The target is a bacterial toxin. The nanobody's site on it spans a helical face, where aromatic side chains lie among acidic ones, and an adjacent strand region near the N-terminus.

Target sequence: MAGYRLTIRAEADVEAIYEYSILNFGLERASTYFDSLFDRFALLARYPGLGHDYGDITPGLRRFEQARHSIYYSRLDDGDVQILRILGQWQDPLRHL

Starting nanobody: ELQLVESGGGLVQAGGSLTVSCAASGFFFKIYAMGWSRQAPGKERELVAAITRSGSSDYADTVKGRFTISRDNAKNTLYLQMNSLKPEDTAMYYCAKSDRPSGFEADYWGQGTQVTVSG

The two are predicted to dock like this:
Amino acid sequence: MAGYRLTIRAEADVEAIYEYSILNFGLERASTYFDSLFDRFALLARYPGLGHDYGDITPGLRRFEQARHSIYYSRLDDGDVQILRILGQWQDPLRHL
Amino acid sequence: ELQLVESGGGLVQAGGSLTVSCAASGFFFKIYAMGWSRQAPGKERELVAAITRSGSSDYADTVKGRFTISRDNAKNTLYLQMNSLKPEDTAMYYCAKSDRPSGFEADYWGQGTQVTVSG
């Protein structure tokens, strides 16, 4: 069964997104967006090819755009997808990877 | 550091009830599936209950209808309410965390809390 994991940095990214969303949009809308991110992680685990190949930056790196964020991930040897970072849509991945 | 600290175990009469708790720290609790496992003397550790980040739960057949897993994401705490306890429920109960937010695969355990059901 295809699954996903988050790195420590990706976990921190998700936590920061959740906190920012609560402060700016309230709990209900933050929770809805938060759930959509996790739905997308599950989708990427099932279909890793949905993201764009960013191997020029780092071998095996892929990127998928989700609303106002980009999800950076790679495939692990056991078939899981590892979520590496979730960055704002206009953040430079070279500065944050 | 990741820590899972169980409490609330004790001695209880058959047919009684007990709640055990797990205080979690060192990780973003709300995004992970959590669970309770138990190990009786001379037996392998077995998963008793699991709960997803969204609150969906699943149970071992031996405890279904008697045990309820729940979580309080604001307090980083996992609970197991155990009702209609039987001597067969006597075990060390362990809080468990999965590294996979979308499914449960126990990767870390606490030190456990002893539940002993007499009679």

All structures and binding changes here were computed, not measured. Numbering is sequential along each chain, with no antibody scheme applied, and "the parent" means the best design so far.

Step 1 made K30R in CDR1 and P101S in CDR3. Lys30 had rested against target Tyr18 and Phe34, and Pro101 against target Tyr4. The variant was predicted to bind more tightly than the start and became the parent. Arg30 hydrogen-bonded to Tyr18, while Ser101 bonded to the Tyr4 backbone through both its own backbone and its hydroxyl. Either set of polar contacts could explain the gain.

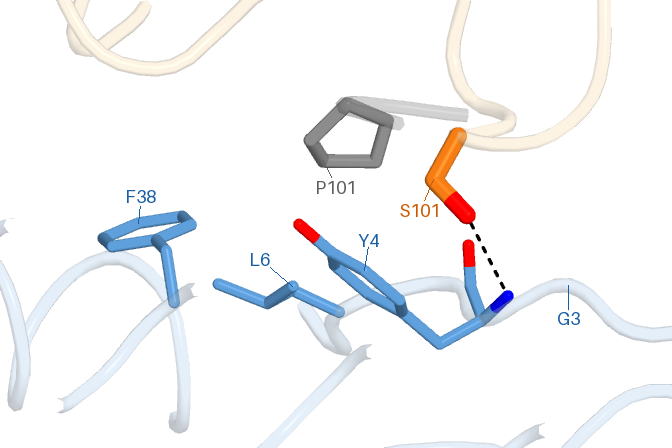
P101S is shown with the old side chain gray, the new one orange, and target Gly3, Tyr4, Leu6 and Phe38 blue. In every panel, a dashed line is a polar contact in that particular model; the description keeps to bonds found in a majority of the models.

Step 2 paired F27Y in CDR1 with R100G in CDR3. Phe27 had grazed target Glu11, while Arg100 had formed a salt bridge with target Asp80 and lain against the like-charged target Arg5. The predicted advantage went to the parent. Tyr27 remained marginal, and Gly100 only brushed target Tyr4 and Arg5. Removing the side chain probably cost more in contact than it saved in repulsion.

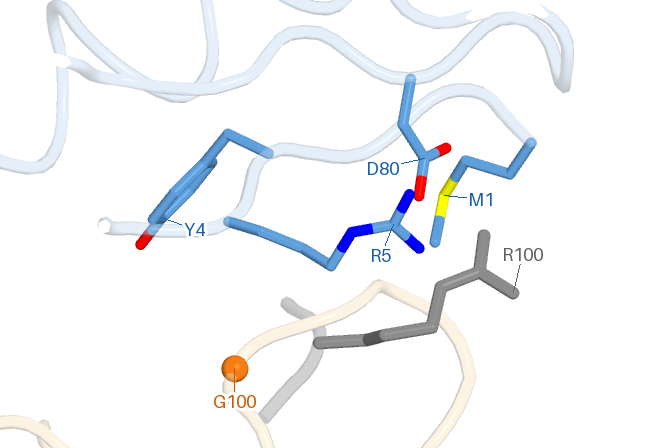
R100G is shown beside target Met1, Tyr4, Arg5 and Asp80.

Step 3 tried R30W and, in CDR2, R53I. Arg30 had bonded to target Tyr18, and Arg53 had paired with target Asp35 while leaning on Phe38. Predicted binding fell sharply. The variant could not be placed reliably, so losing both arginines' polar contacts is only a possible cause.

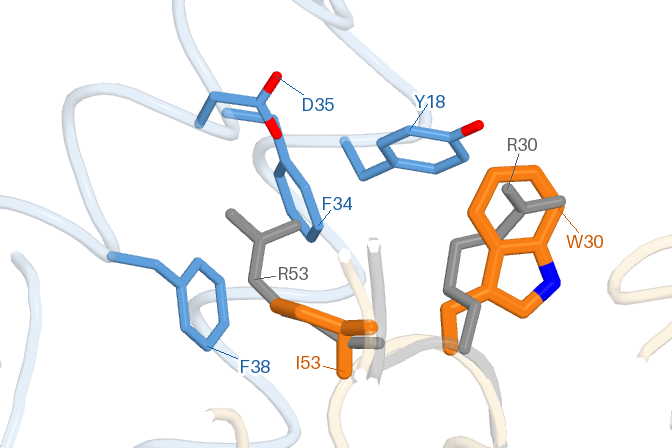
R53I and R30W are laid onto the parent's pose near target Tyr18, Phe34, Asp35 and Phe38.

Step 4 combined F28Y, R100Y, S101F and S102D. In CDR1, Phe28 had nestled among target Glu11, Val14, Glu15, Tyr18 and Phe34. Arg100 had met target Arg5 and Asp80, Ser101 had held the target's Tyr4 backbone, and Ser102 had skimmed its N-terminus. This variant was predicted to bind far less tightly than the parent. No trustworthy pose emerged, leaving the four effects unresolved.

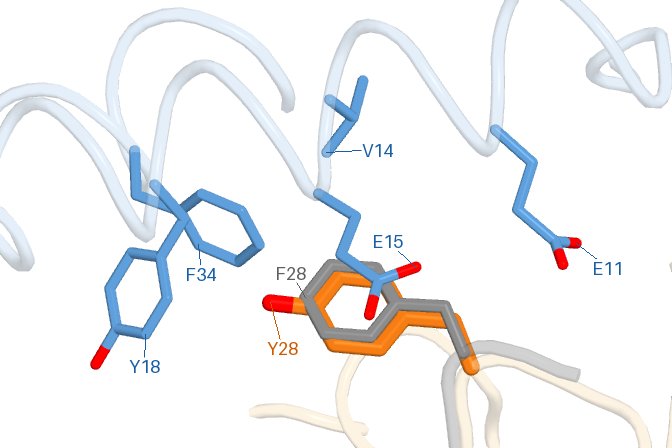
F28Y is shown among target Glu11, Val14, Glu15, Tyr18 and Phe34.

Step 5 made R53L and S101I, replacing side chains that had bonded to target Asp35 and Tyr4, respectively. Predicted binding was a tie, and the parent stayed. Leu53 lost the salt bridge but still touched target Phe38, and Ile101 kept the backbone-to-backbone bond. Binder Ser102 now met Tyr4 and binder Glu105 paired with target Arg5, which may have offset the losses.

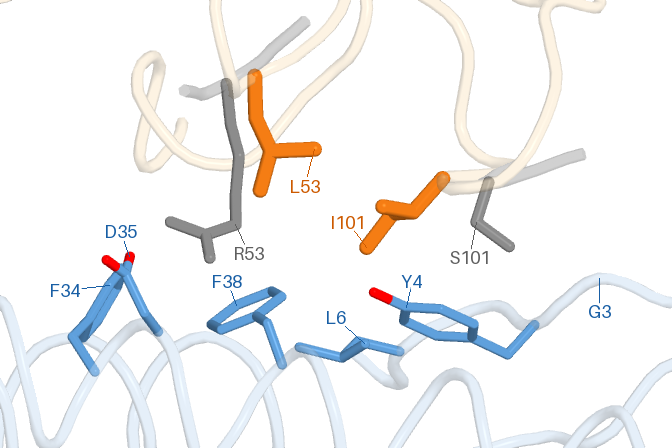
S101I and R53L are shown near target Tyr4, Leu6, Asp35 and Phe38.

Step 6 put R100Y and G103R into CDR3. Arg100 had sat by target Arg5 and Asp80, whereas Gly103 had no lasting contact. Predicted binding went up, and both mutations were carried forward. Tyr100 lay across target Gly3, Tyr4, Arg5 and Asp80, hydrogen-bonding to the latter two, and Arg103 bonded to the backbone of target Met1. Binder Ser101 lost its hydrogen bonds to Tyr4 but reached target Phe38. Tyrosine plausibly suits this mixed-charge patch because its neutral hydroxyl can both donate and accept hydrogen bonds, though Arg103 may share the credit.

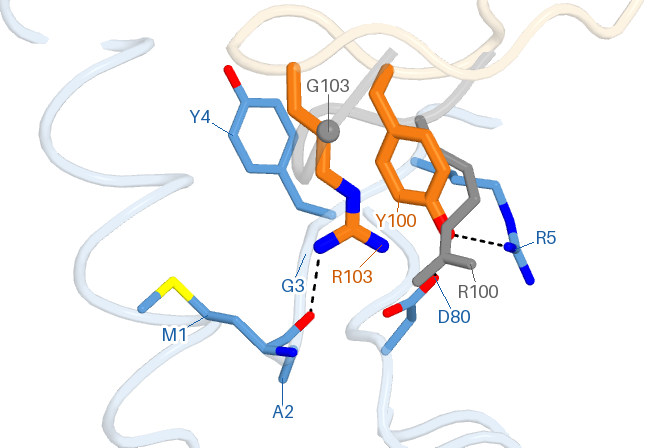
R100Y and G103R are shown with target Met1 through Arg5 and Asp80.

Step 7 tried S101P and S102D. Ser101 had touched target Tyr4 and Phe38, and Ser102 had no consistent partner. The variant was predicted to bind more tightly and became the parent. Pro101 kept both aromatic contacts, Asp102 hydrogen-bonded to Tyr4, and binder Arg103 gained a salt bridge with target Asp80. Proline cannot donate a backbone hydrogen bond, but Ser101's bonds were already gone, so restoring it probably cost little.

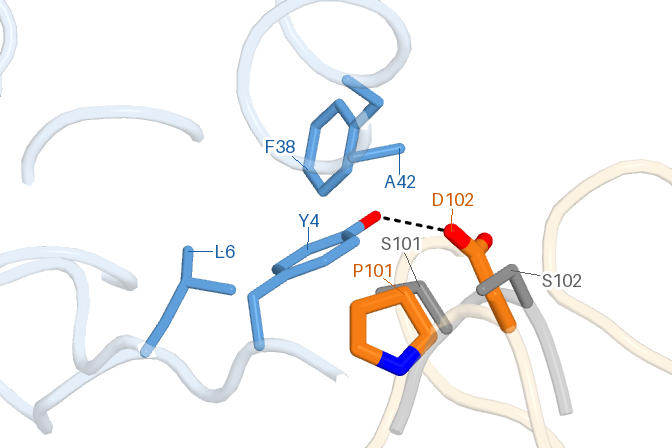
S101P and S102D are shown beside target Tyr4, Leu6, Phe38 and Ala42.

Step 8 made R53S and D102Y. Arg53 had engaged target Asp35 and Phe38, and Asp102 target Tyr4. The computed advantage lay heavily with the parent, and the variant had no dependable pose. Serine may be too short to cover Phe38 as leucine had, or tyrosine too bulky beside Tyr4, but neither idea was tested alone.

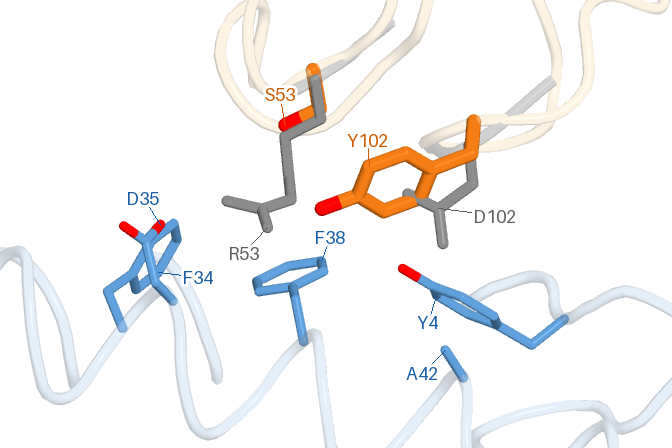
D102Y and R53S are laid onto the parent's pose near target Tyr4, Asp35 and Phe38.

Step 9 combined S56T in CDR2 with P101V, R103N and A106P in CDR3. Pro101 had touched target Tyr4 and Phe38, and Arg103 target Met1 and Asp80, while Ser56 and Ala106 had no regular partners. Predicted binding dropped steeply. Val101 kept proline's contacts, Asn103 merely brushed Met1, and the other two stayed uninvolved. Lost polar contacts or an altered loop shape may have contributed, but the contacts alone do not explain so large a drop.

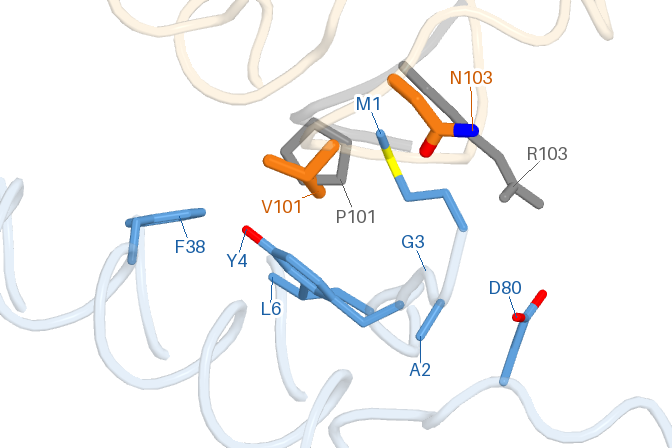
P101V and R103N are shown near target Met1, Tyr4, Phe38 and Asp80.

Step 10 made F28L and R30T. Phe28 had spanned the helical face, its backbone bonded to target Glu11, and Arg30 had held target Tyr18. This variant was predicted to bind much less tightly than the parent. Leu28 touched only target Glu11 and Glu15, without the backbone bond, and Thr30 lost steady contact altogether. The smaller side chains apparently left much of this surface uncovered.

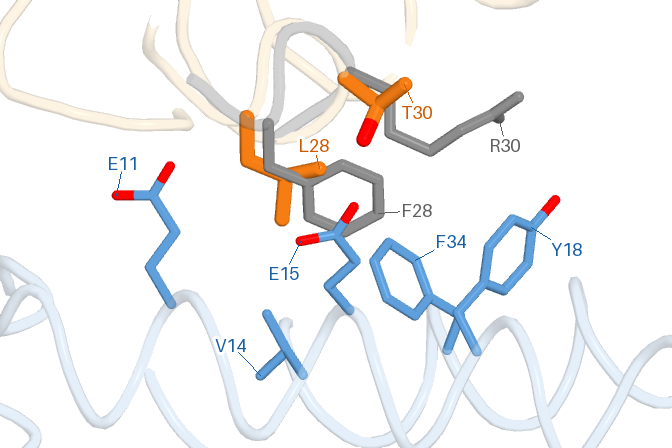
F28L and R30T are shown with target Glu11, Val14, Glu15, Tyr18 and Phe34.

Step 11 tried R30M, R53W, P101L and R103Y. The three arginines had made polar contacts with target Tyr18, Asp35, Met1 and Asp80, and Pro101 had lain against target Tyr4 and Phe38. The prediction strongly favored the parent. Met30, Trp53 and Leu101 kept only nonpolar contacts, and Tyr103 disengaged. Binder Phe28 and Ile31 also lost target Phe34, and binder Asp102 its bond to Tyr4. Hydrophobic bulk seems to have been a poor substitute for the polar network.

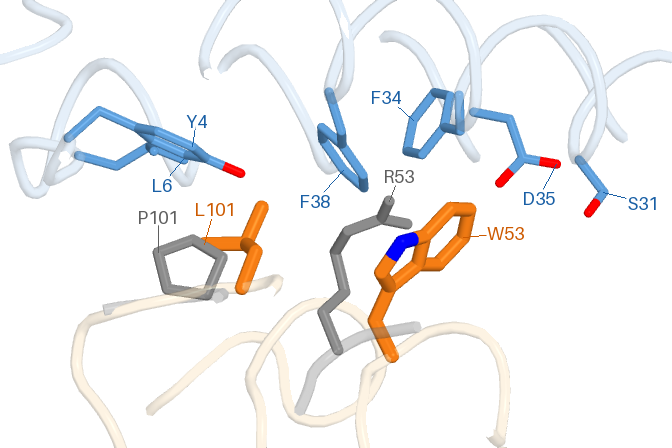
R53W and P101L are shown near target Tyr4, Phe34, Asp35 and Phe38.

Step 12 combined F27L, Y32F, P101N and R103N. In CDR1, Phe27 had grazed target Glu11 and Tyr32 had hydrogen-bonded to it. Pro101 had met target Tyr4 and Phe38, and Arg103 target Met1 and Asp80. Modelled binding went far down, and the pose shifted. Leu27 moved to target Glu19, Phe32 only skimmed target Glu15, Asn101 bonded to the backbone of target Leu6, and Asn103 came free. Binder Phe28 also lost Glu11. Removing the Tyr32 hydroxyl may have helped unseat CDR1.

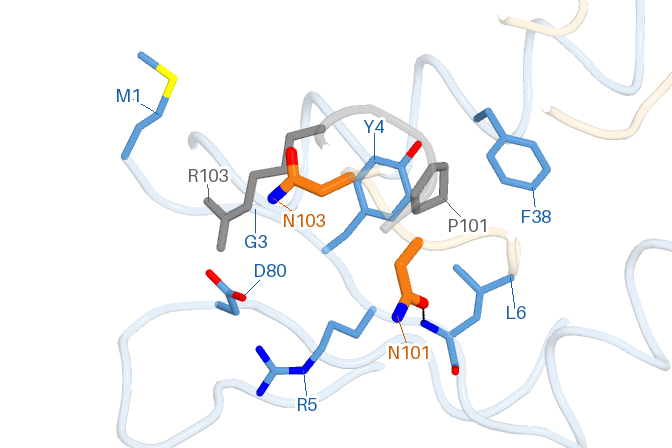
P101N and R103N are shown with target Met1, Tyr4, Arg5, Leu6, Phe38 and Asp80.

Step 13 made S57P and P101S. Ser57 in CDR2 had no stable contact, and Pro101 had rested on target Tyr4 and Phe38. The variant was predicted to bind about as tightly as the parent, which was retained. Pro57 stayed out of contact, Ser101 touched the same two rings, and binder Asp99 met target Arg5. Either small residue therefore seemed acceptable at position 101.

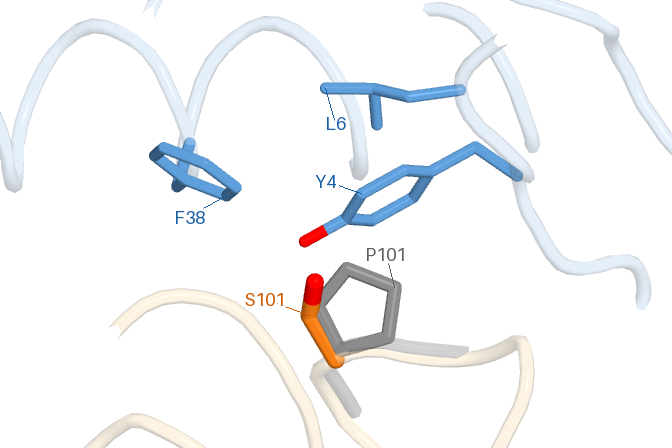
P101S is shown beside target Tyr4, Leu6 and Phe38.

Step 14 tried S57I, R103K, E105T and A106P. Of the old residues, only Arg103 had steady contacts, with target Met1 and Asp80. The predicted advantage went to the variant, and all four mutations were kept. Lys103 just grazed Met1 and the other three had no lasting partners, but binder Pro101 now reached target Leu6. The contacts explain little here, though CDR3 may have settled into a better shape.

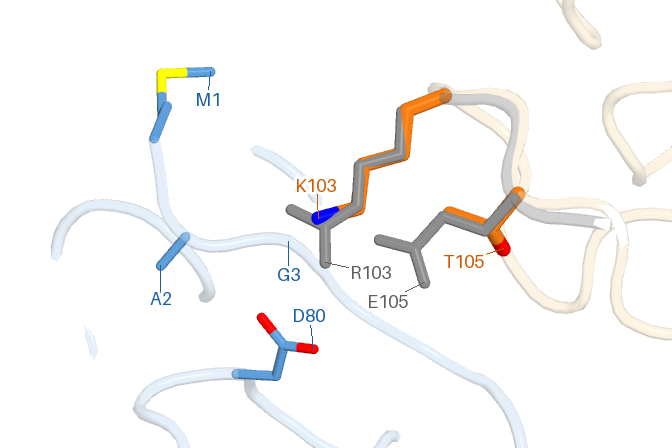
R103K and E105T are shown near target Met1, Ala2, Gly3 and Asp80.

Step 15 combined F28Y, S56T, P101F and K103R. Phe28 had covered the helical face, Pro101 had met target Tyr4, Leu6 and Phe38, Lys103 had grazed target Met1, and Ser56 had been uninvolved. Predicted binding fell a long way. Tyr28 kept only target Val14 and Glu15. Phe101 retained proline's partners, although binder Asp102 no longer lay against Tyr4. Arg103 regained its Met1 bond and Thr56 stayed clear. A poorly accommodated hydroxyl at 28 is plausible, as is crowding at 101.

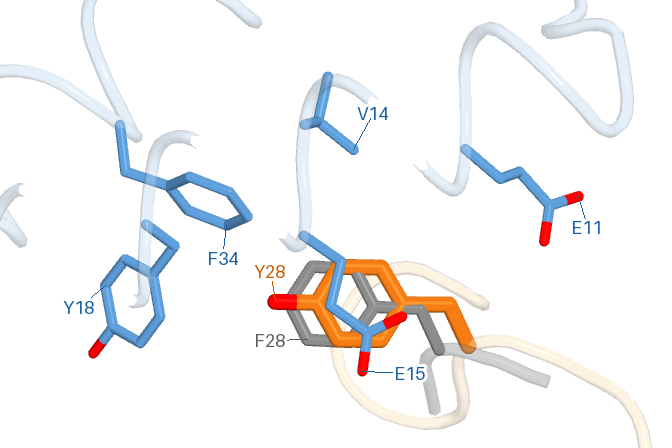
F28Y is shown against target Glu11, Val14, Glu15, Tyr18 and Phe34.

Step 16 made F27R and, in CDR3, D99N. Phe27 had lightly touched target Glu11, and Asp99 target Arg5. The variant was predicted to bind far less tightly than the parent. Asn99 remained peripheral, and Arg27 formed a salt bridge with Glu11. However, binder Phe28 lost both its packing and its backbone bond to that glutamate, and binder Pro101 lost target Leu6. The new salt bridge probably competed with a more useful arrangement.

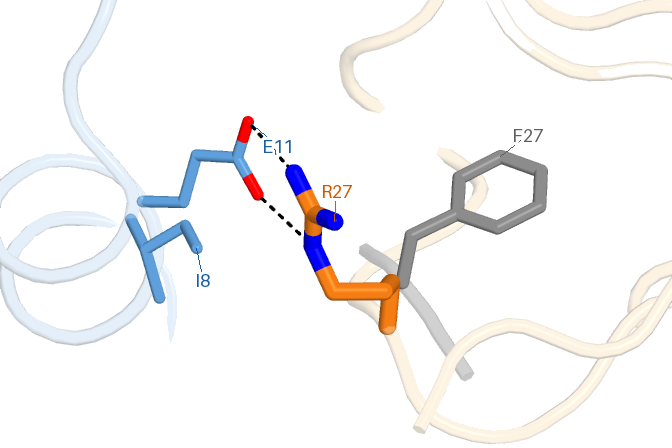
F27R is shown beside target Ile8 and Glu11.

The best design came from step 14 and differed from the start by K30R, S57I, R100Y, S102D, G103K, E105T and A106P. Its interface was modelled confidently, and its predicted binding was far better than the start's.

Final nanobody: ELQLVESGGGLVQAGGSLTVSCAASGFFFRIYAMGWSRQAPGKERELVAAITRSGSIDYADTVKGRFTISRDNAKNTLYLQMNSLKPEDTAMYYCAKSDYPDKFTPDYWGQGTQVTVSG

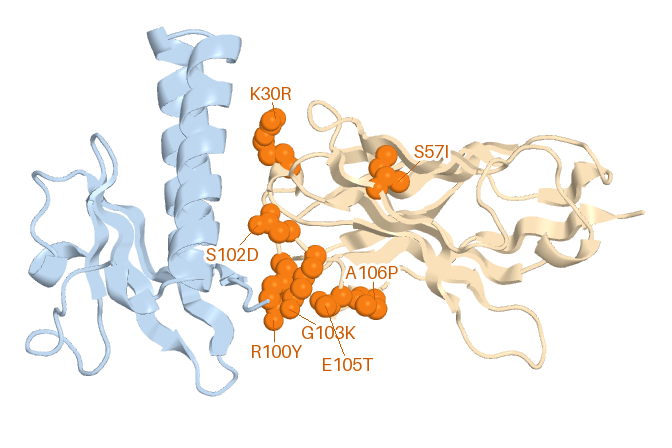
The whole final complex is shown with the target pale blue, the binder pale orange, and side chains that differ from the start as orange spheres.

Since mutations always came in groups, preferences at single positions are inferences. On the helical face, the predictions favor binder Phe28 and Ile31 for hydrophobic cover, with Tyr32 and the Phe28 backbone bonding to target Glu11. They also favor long, polar Arg30 against target Tyr18 and Arg53 across target Asp35 and Phe38, although leucine at 53 was tolerated in one pairing. Along the strand, they favor a neutral, hydrogen-bonding aromatic at binder position 100, a compact proline or serine at 101, and aspartate at 102 for target Tyr4. Lysine or arginine served at 103.

The changes to avoid are those that accompanied large predicted losses: shrinking Phe28 or adding a hydroxyl to it, making positions 30 and 53 both hydrophobic, and disturbing the bonds to target Glu11, even to gain a salt bridge.